The target is a DUF1844 domain-containing protein from Verrucomicrobiota, and the binder is a 125-residue nanobody. Every verdict on binding here rests on predicted structures, so poses and outcomes alike are computed rather than measured.

Target sequence: MAEVQKDTIGSREDTLRFLDLVGLFSTQGMMALGKLANPATGKAEKNLAAAQLFIDMLDMLERKTRNNLTADEAKVLRSALTDLRLMFVEESKASTEPSKSEAQETGTNETKVRFQKKYD

Starting design: QVQLVESGGGSVQAGGSLRLSCAASGYTVLIDALGWFRQAPGKEREGVAALRRGDGRTYYADSVKGRFTVSLDNAKNTVYLQMNSLKPEDTALYYCAASYIGSDRPLDPSSYDYWGQGTQVTVSA

In silico complex, binder last:
């Protein structure tokens, strides 16, 4: 009689360890994106260079494990990458947007153009 | 790793209310399924309430519907169980549970990978 139970138990433990690893890098990426507070300081601090590093590590993990993951493992990893990449783009735009230009543009447009177009 | 710590248990009289909290720490970003379970002495652990983080859907055992409410505070990574109109039959050790992967059986203990230590709820007549 074959002992299938041993392979199943080992596979489950490996899945949990794998998802814990993905969770670690995802959590570190979220902290670096300013989306989670750092437990040591109690503050959310954005560091886009660190965020990029954690995203790159997860991306490397996906490439090196391709075709060797369960469907659930692959889905969780791909979802984590998609979410972090989207948030990275959003936070990169927020960091590069000029506050003075946006404020002057808003004030100028609101004062002149809106009054002229709204005769009601 | 994900760690779950329950709090808010205690003794109350029948008809009373308690609010349980479950603080999640560690690598919590990927958790999609959160649940509350309970175990009375000599009984199997049973699902009480569950929540899916992705879509906010909630699930309840028939025995607690209308009395218990599960909720999530994403900012604090804390899931709550508001227990109203408590009965002596609600006396049990209450556990918080979590999984990275949501299941079509959200009140089944086998759907969850991470468990807290439990908090005792005792309801006296």
């Amino acid at each position: 009689m074959a002992e299938v139970q041993k392979d199943t138990i080992g596979s489950r433990e490996d899945t949990l360890r794998f998802l814990d690893l993905v969770g670690l890098f995802s959590t570190q990426g979220m902290m670096a994106l300013g989306k989670l507070a750092n437990p040591a300081t109690g503050k959310a601090e954005k560091n886009l260079a660190a965020a990029q590093l954690f995203i790159d590590m997860l991306d490397m993990l996906e490439r090196k494990t391709r075709n060797n993951l369960t469907a659930d493992e692959a889905k969780v990893l791909r979802s984590a990458l998609t979410d972090l990449r989207l948030m990275f783009v959003e936070e990169s735009k927020a960091s590069t947007e000029p506050s003075k230009s946006e404020a002057q543009e808003t004030g100028t447009n609101e004062t002149k153009v809106r009054f002229q177009k709204k005769y009601d | 790793q994900v760690q779950l710590v329950e709090s808010g248990g205690g003794s109350v009289q029948a008809g009373g209310s308690l609010r349980l909290s479950c603080a999640a720490s560690g690598y919590t970003v990927l958790i999609d399924a959160l649940g509350w379970f309970r175990q009375a002495p000599g009984k199997e652990r049973e699902g009480v309430a569950a929540l899916r983080r992705g879509d906010g859907r909630t699930y309840y055992a028939d025995s607690v519907k209308g009395r218990f409410t599960v909720s999530l505070d994403n900012a604090k990574n804390t899931v709550y169980l508001q227990m109203n109109s408590l009965k002596p039959e609600d006396t049990a050790l209450y556990y918080c549970a979590a999984s990275y992967i949501g299941s079509d059986r959200p009140l089944d203990p086998s759907s969850y990978d991470y468990w807290g230590q439990g908090t005792q709820v005792t309801v006296s007549a």

Residues are numbered sequentially along each chain, with no antibody numbering scheme.

The starting design sits against a helical face of the target using two loops. In CDR1, Y27 lies on the target's D20, G23 and L24, V29 on T27, and L30 on V22 and G23. In CDR3, Y100 rests on the target's L19 and D20, and I101 on L19 and D72. The binder's Y100 and Y114 both hydrogen-bond to D20, while its D113 forms a salt bridge with R12 and touches L16. Each mutant is made from the best design so far, called the parent sequence, and compared with it.

## Mutant 1: V29Y

Problem: Is V29Y predicted to harm or help the complex?

Solution: Neither; it is roughly neutral. The binder's V29 lies against the target's T27, whereas the longer tyrosine reaches M30 and hydrogen-bonds to D83. The new contacts may simply offset the one given up. The parent sequence stays as it is.

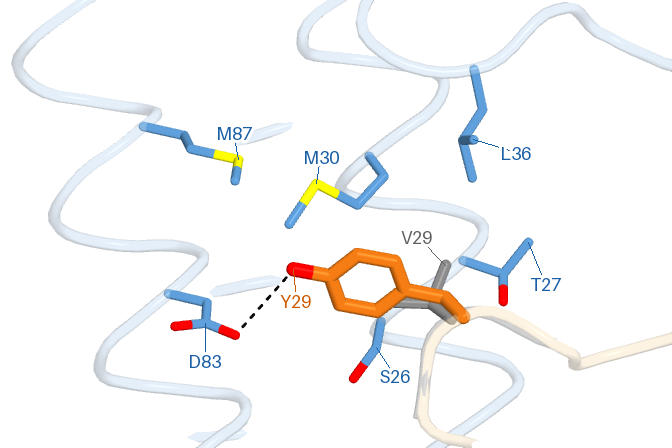
V29Y near the target's T27, M30 and D83, with the old side chain in gray, the new one in orange and target residues in blue. Throughout, dashed lines are the polar contacts of just the one model drawn; some don't hold up in repeat predictions, and the text doesn't count them.

## Mutant 2: Y100P

Problem: With Y100P, is the binder predicted to hold the target more firmly?

Solution: No, less firmly. The binder's Y100 covers the target's L19 and D20 and hydrogen-bonds to D20; with proline, no reliable pose emerges. Proline has neither the aromatic ring nor the hydroxyl, and its rigid backbone may also distort CDR3. The swap is dropped.

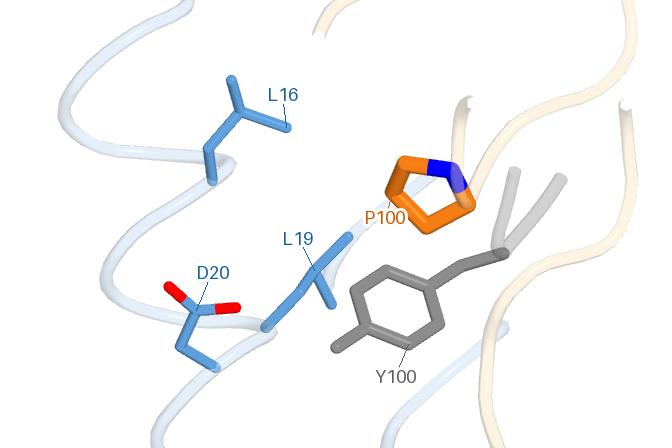
Y100P beside the target's L16, L19 and D20.

## Mutant 3: T28V and L30I

Problem: Do T28V and L30I together reduce predicted binding?

Solution: No, they increase it. Binder position 28 goes from no consistent contact to grazing the target's T27. At position 30, isoleucine keeps leucine's contacts with the target's V22 and G23 and adds L19 and V76. Its branch, closer to the backbone, may suit this hydrophobic patch better, though the paired swaps cannot be credited separately. Both enter the parent sequence.

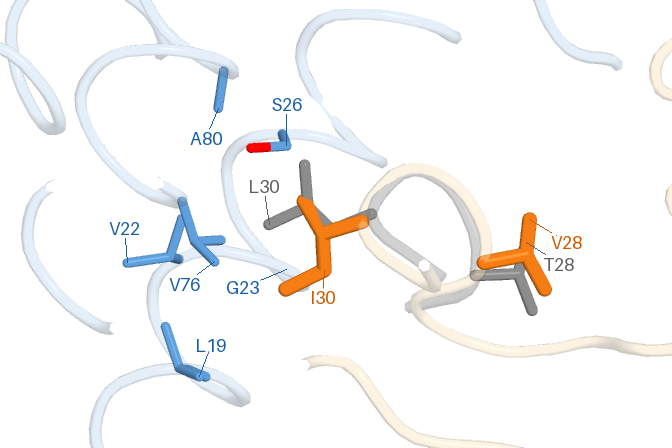
L30I and T28V, with the target's L19, V22, G23 and V76.

## Mutant 4: Y27G

Problem: What would you expect from Y27G?

Solution: Expect stronger binding, probably. The binder's tyrosine lies across the target's D20, G23 and L24, while glycine only brushes G23, L24 and T27. In exchange, the backbones of binder residues G26, V28 and V29 all gain hydrogen bonds to the target's T27. Removing the ring seems to let CDR1 settle against the helix, so a side chain with several contacts can still be in the way. Y27G is carried forward.

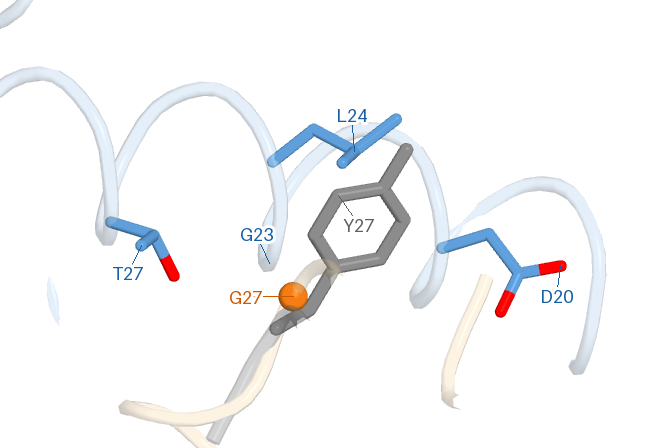
Y27G opposite the target's D20, G23, L24 and T27.

## Mutant 5: G26E

Problem: Is G26E harmful or helpful to the modelled complex?

Solution: Harmful. Glutamate reaches the target's L24, but the backbone hydrogen bonds from binder positions 26, 28 and 29 to the target's T27 all disappear, and the binder's I30 loses L19. Glycine permits backbone shapes that other residues resist, and this loop may need one of them. G26 stays.

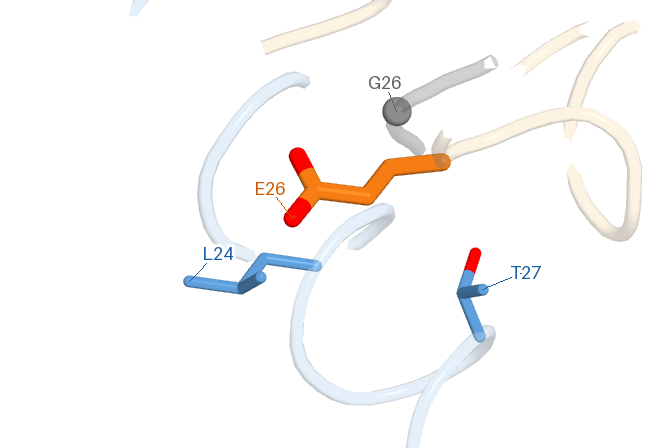
G26E near the target's L24 and T27.

## Mutant 6: G27Y and G102A

Problem: Would G27Y with G102A give a firmer predicted hold on the target?

Solution: No, a looser one. The restored tyrosine again covers the target's D20, G23 and L24, but the pose moves and all three CDR1 backbone bonds to T27 vanish. Binder position 102 makes no lasting contact as glycine or alanine. Mutant 4 points to the tyrosine as the likely cause, although an indirect effect of alanine remains possible. Neither swap is kept.

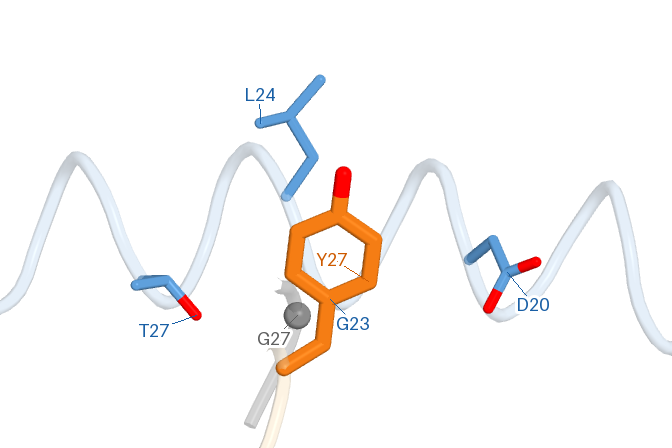
G27Y with the target's D20, G23, L24 and T27.

## Mutant 7: D113Y and Y114F

Problem: Does combining D113Y with Y114F reduce predicted binding?

Solution: Yes, by a large margin. At binder position 113, tyrosine still touches the target's L16 but loses the salt bridge to R12. At 114, phenylalanine lacks tyrosine's hydroxyl, and the hydrogen bond to the target's D20 gives way to faint contact with L16 and D20. Losing two polar links at once plausibly explains the drop, though their shares are unknown. Both swaps are discarded.

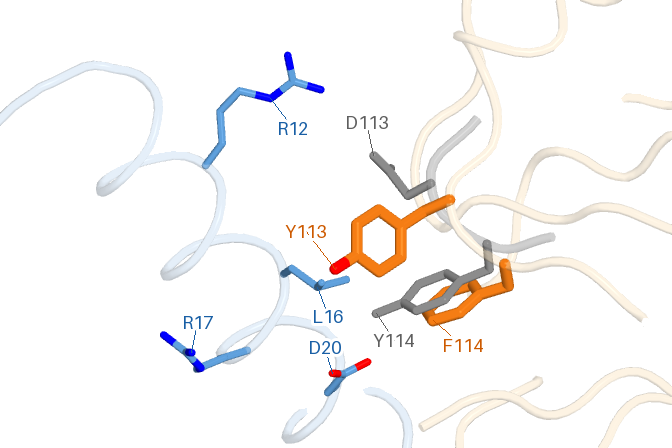
D113Y and Y114F facing the target's R12, L16 and D20.

## Mutant 8: G27N and D113E

Problem: What should you expect if the binder takes both G27N and D113E?

Solution: Expect weaker binding, likely. Where glycine barely meets the helix, asparagine contacts the target's G23 and L24 and hydrogen-bonds to the backbone of D20 and L24. However, the three CDR1 backbone bonds to T27 are lost. Glutamate keeps the negative charge and the contact with the target's L16, yet misses the salt bridge to R12, perhaps because it is too long. The binder's Y114 also picks up L16. Either swap could be responsible for the decline, and neither is retained.

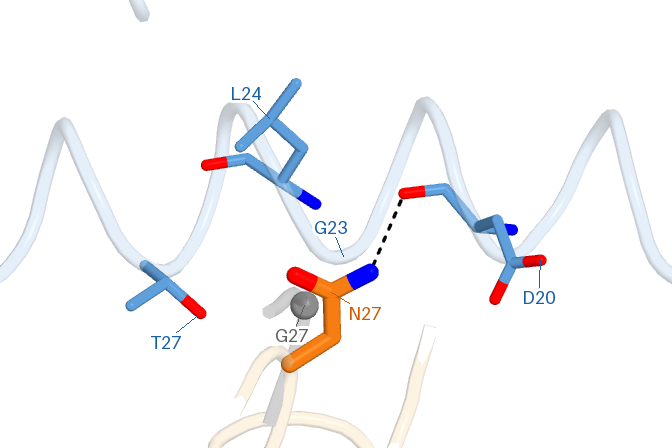
G27N alongside the target's D20, G23, L24 and T27.

## Mutant 9: D113Q

Problem: Is D113Q predicted to help the complex or harm it?

Solution: It harms it. Glutamine preserves the contact with the target's L16 but, being neutral, cannot form a salt bridge with R12. Tyrosine and glutamate lose the same bridge, which suggests that both aspartate's charge and its short reach matter. The parent sequence keeps D113.

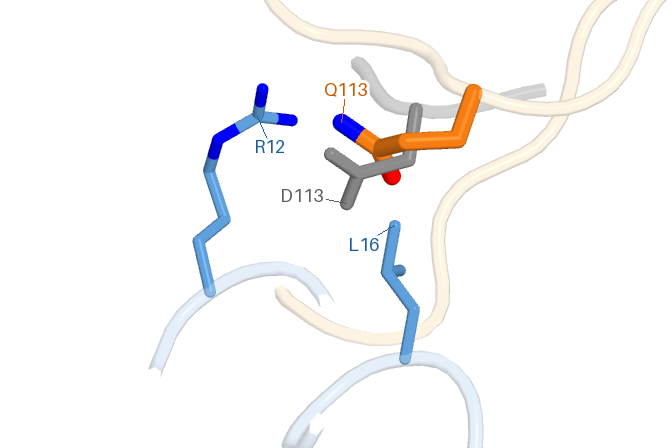
D113Q next to the target's R12 and L16.

## Mutant 10: G26S and I101N

Problem: If the binder carries G26S and I101N, is its modelled grip any firmer?

Solution: No, it is weaker. The binder's new serine only grazes the target's T27, and the three backbone bonds to T27 go, as they do with G26E. Asparagine at 101 stays on the target's D72 but leaves L19, a poor partner for a polar amide. The binder's I30 loses L19 too. Its Y100 gains a hydrogen bond to the backbone of D20 and its Y114 gains contact with L16, apparently too little to compensate. The two swaps cannot be weighed separately, and both are dropped.

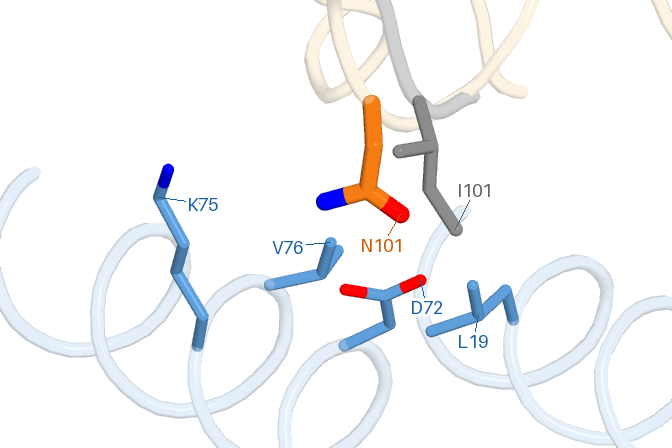
I101N near the target's L19 and D72.

## Mutant 11: I30F and Y100H

Problem: Is binding predicted to fall with I30F and Y100H?

Solution: Yes, steeply. In the parent sequence, I30 nestles among the target's L19, V22, G23 and V76, while Y100 covers L19 and bonds to D20. The mutant has no trustworthy pose, so its contacts cannot explain the result. Phenylalanine may be too bulky for the patch, and histidine too short to stand in for tyrosine. The parent sequence is unchanged.

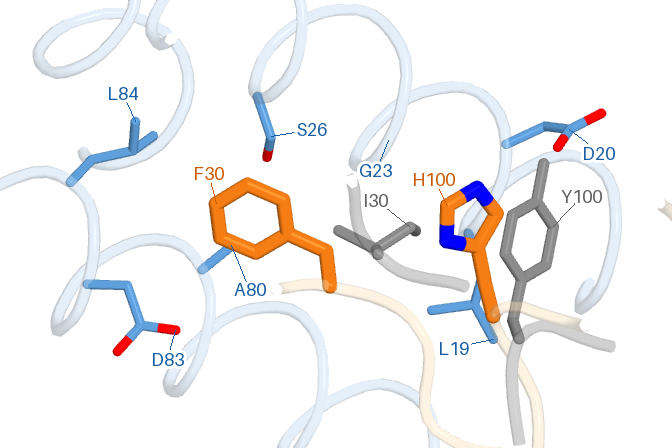
I30F and Y100H, with the target's L19, D20 and G23.

## Mutant 12: Y100L

Problem: What would you expect when Y100L is applied to the binder?

Solution: Probably weaker binding. Leucine still meets the target's L19 but gives up both the packing and the hydrogen bond with D20. The binder shifts, its G26 loses the bond to T27, and its I30 loses V22. Hydrophobic contact alone seems insufficient where tyrosine serves a nonpolar and an acidic neighbor together. Y100 stays.

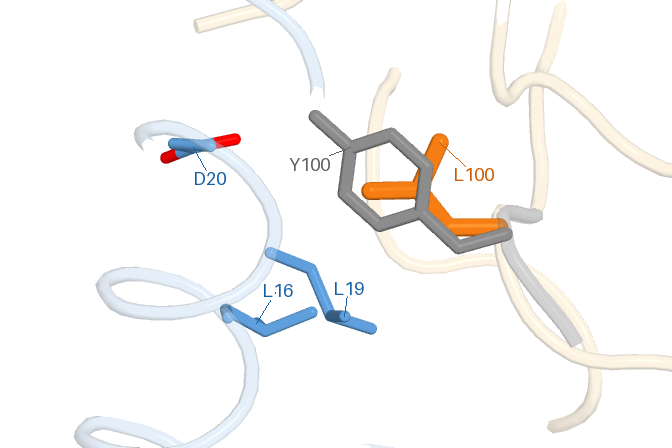
Y100L beside the target's L16, L19 and D20.

## Mutant 13: Y114W

Problem: In the prediction, is Y114W harmful or helpful?

Solution: Harmful. The binder's tyrosine hydrogen-bonds to the target's D20, whereas tryptophan only leans against it. Tryptophan has a donor of its own, but apparently in the wrong place. Phenylalanine also loses this bond, so the hydroxyl seems to matter more than ring size. The swap is set aside.

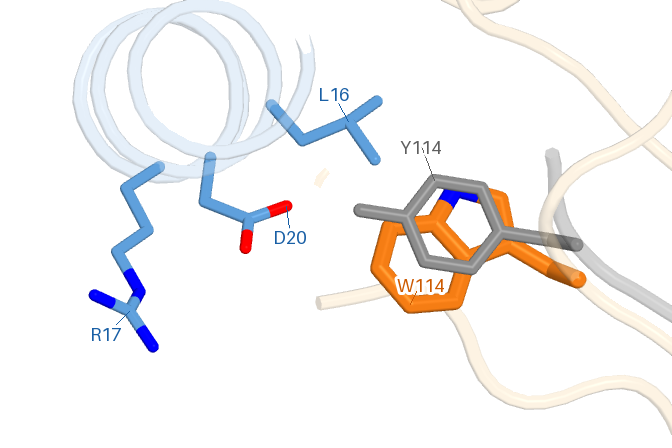
Y114W near the target's L16, R17 and D20.

## Mutant 14: V28P

Problem: Would the binder be expected to hold on more firmly with V28P?

Solution: No, less firmly. Proline touches the target's T27, but the backbone hydrogen bonds to it from binder positions 28 and 26 are gone. Proline has no backbone NH and restricts the loop's shape, either of which could account for the loss. V28 remains.

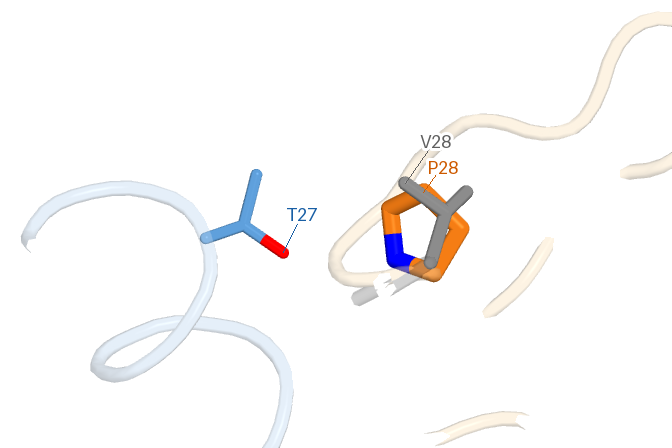
V28P against the target's T27.

## Mutant 15: V29Y

Problem: Does V29Y reduce predicted binding in the current parent sequence?

Solution: No, it increases it. The binder's V29 now lies on the target's S26, T27 and M30, with a backbone hydrogen bond to T27. Tyrosine keeps all of these and adds packing and a hydrogen bond with D83, though the binder's G26 loses its bond to T27.

The same swap is neutral in mutant 1, where it trades T27 for new contacts. With G27, V28 and I30 in place, the loop appears to sit so that tyrosine can reach D83 without leaving T27. V29Y joins the parent sequence.

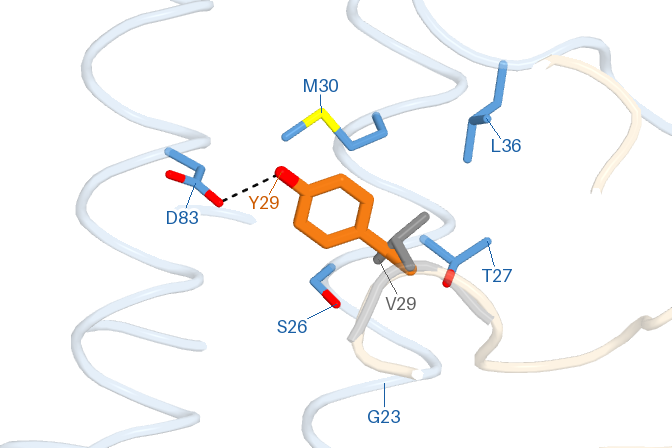
V29Y among the target's S26, T27, M30 and D83.

## Mutant 16: Y29V and I30L

Problem: What would you expect from Y29V together with I30L?

Solution: Expect much weaker binding. Valine still touches the target's S26 and T27 but loses M30, D83 and both hydrogen bonds. Leucine keeps the target's V22, G23 and V76 but loses L19, and in the altered pose its backbone bonds to the target's K118. Mutant 15 already favors tyrosine at 29, and the size of this drop hints that isoleucine at 30 matters too. Neither swap is kept.

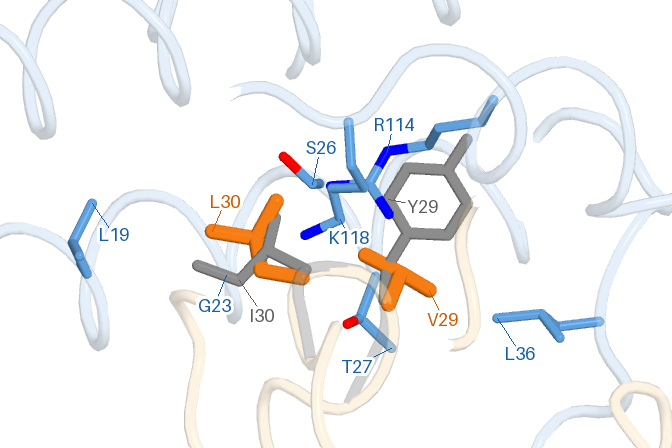
Y29V and I30L, with the old binder laid onto the new pose, near the target's L19, S26, T27 and K118.

## The final design

The best design overall is mutant 15, which carries Y27G, T28V, V29Y and L30I. It is predicted to bind far better than the starting design, with a confidently modelled interface. The CDR3 contacts are preserved, and the framework residue Q1 also touches the target's D20 and makes a backbone hydrogen bond to it.

Final sequence: QVQLVESGGGSVQAGGSLRLSCAASGGVYIIDALGWFRQAPGKEREGVAALRRGDGRTYYADSVKGRFTVSLDNAKNTVYLQMNSLKPEDTALYYCAASYIGSDRPLDPSSYDYWGQGTQVTVSA

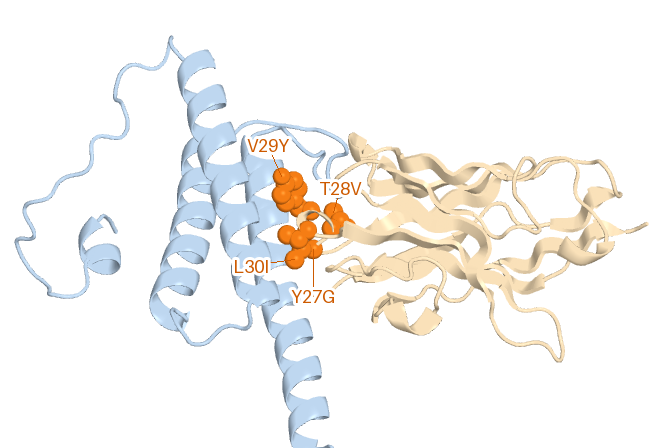
The whole final complex, with the target in pale blue, the binder in pale orange and the side chains that differ from the start as orange spheres.

## What this target wants

In CDR1, the predictions favor glycines at binder positions 26 and 27, which seem to let the backbone at V28 and Y29 hydrogen-bond to the target's T27. In that setting, tyrosine at 29 spans the target's S26, T27 and M30 and bonds to D83. Isoleucine at 30 fits the patch formed by L19, V22, G23 and V76, though it is only ever varied alongside another swap.

In CDR3, they favor the starting residues. Tyrosines at 100 and 114 hydrogen-bond to the target's D20, and a short, negative aspartate at 113 pairs with R12. A hydrophobic isoleucine at 101 covers L19, although no single swap tests it.

The predictions argue against side chains at 26 or 27, proline at 28 or 100, and replacements that give up the polar links to the target's R12 and D20. Extra contacts tend not to pay when they cost the CDR1 backbone its hold on T27.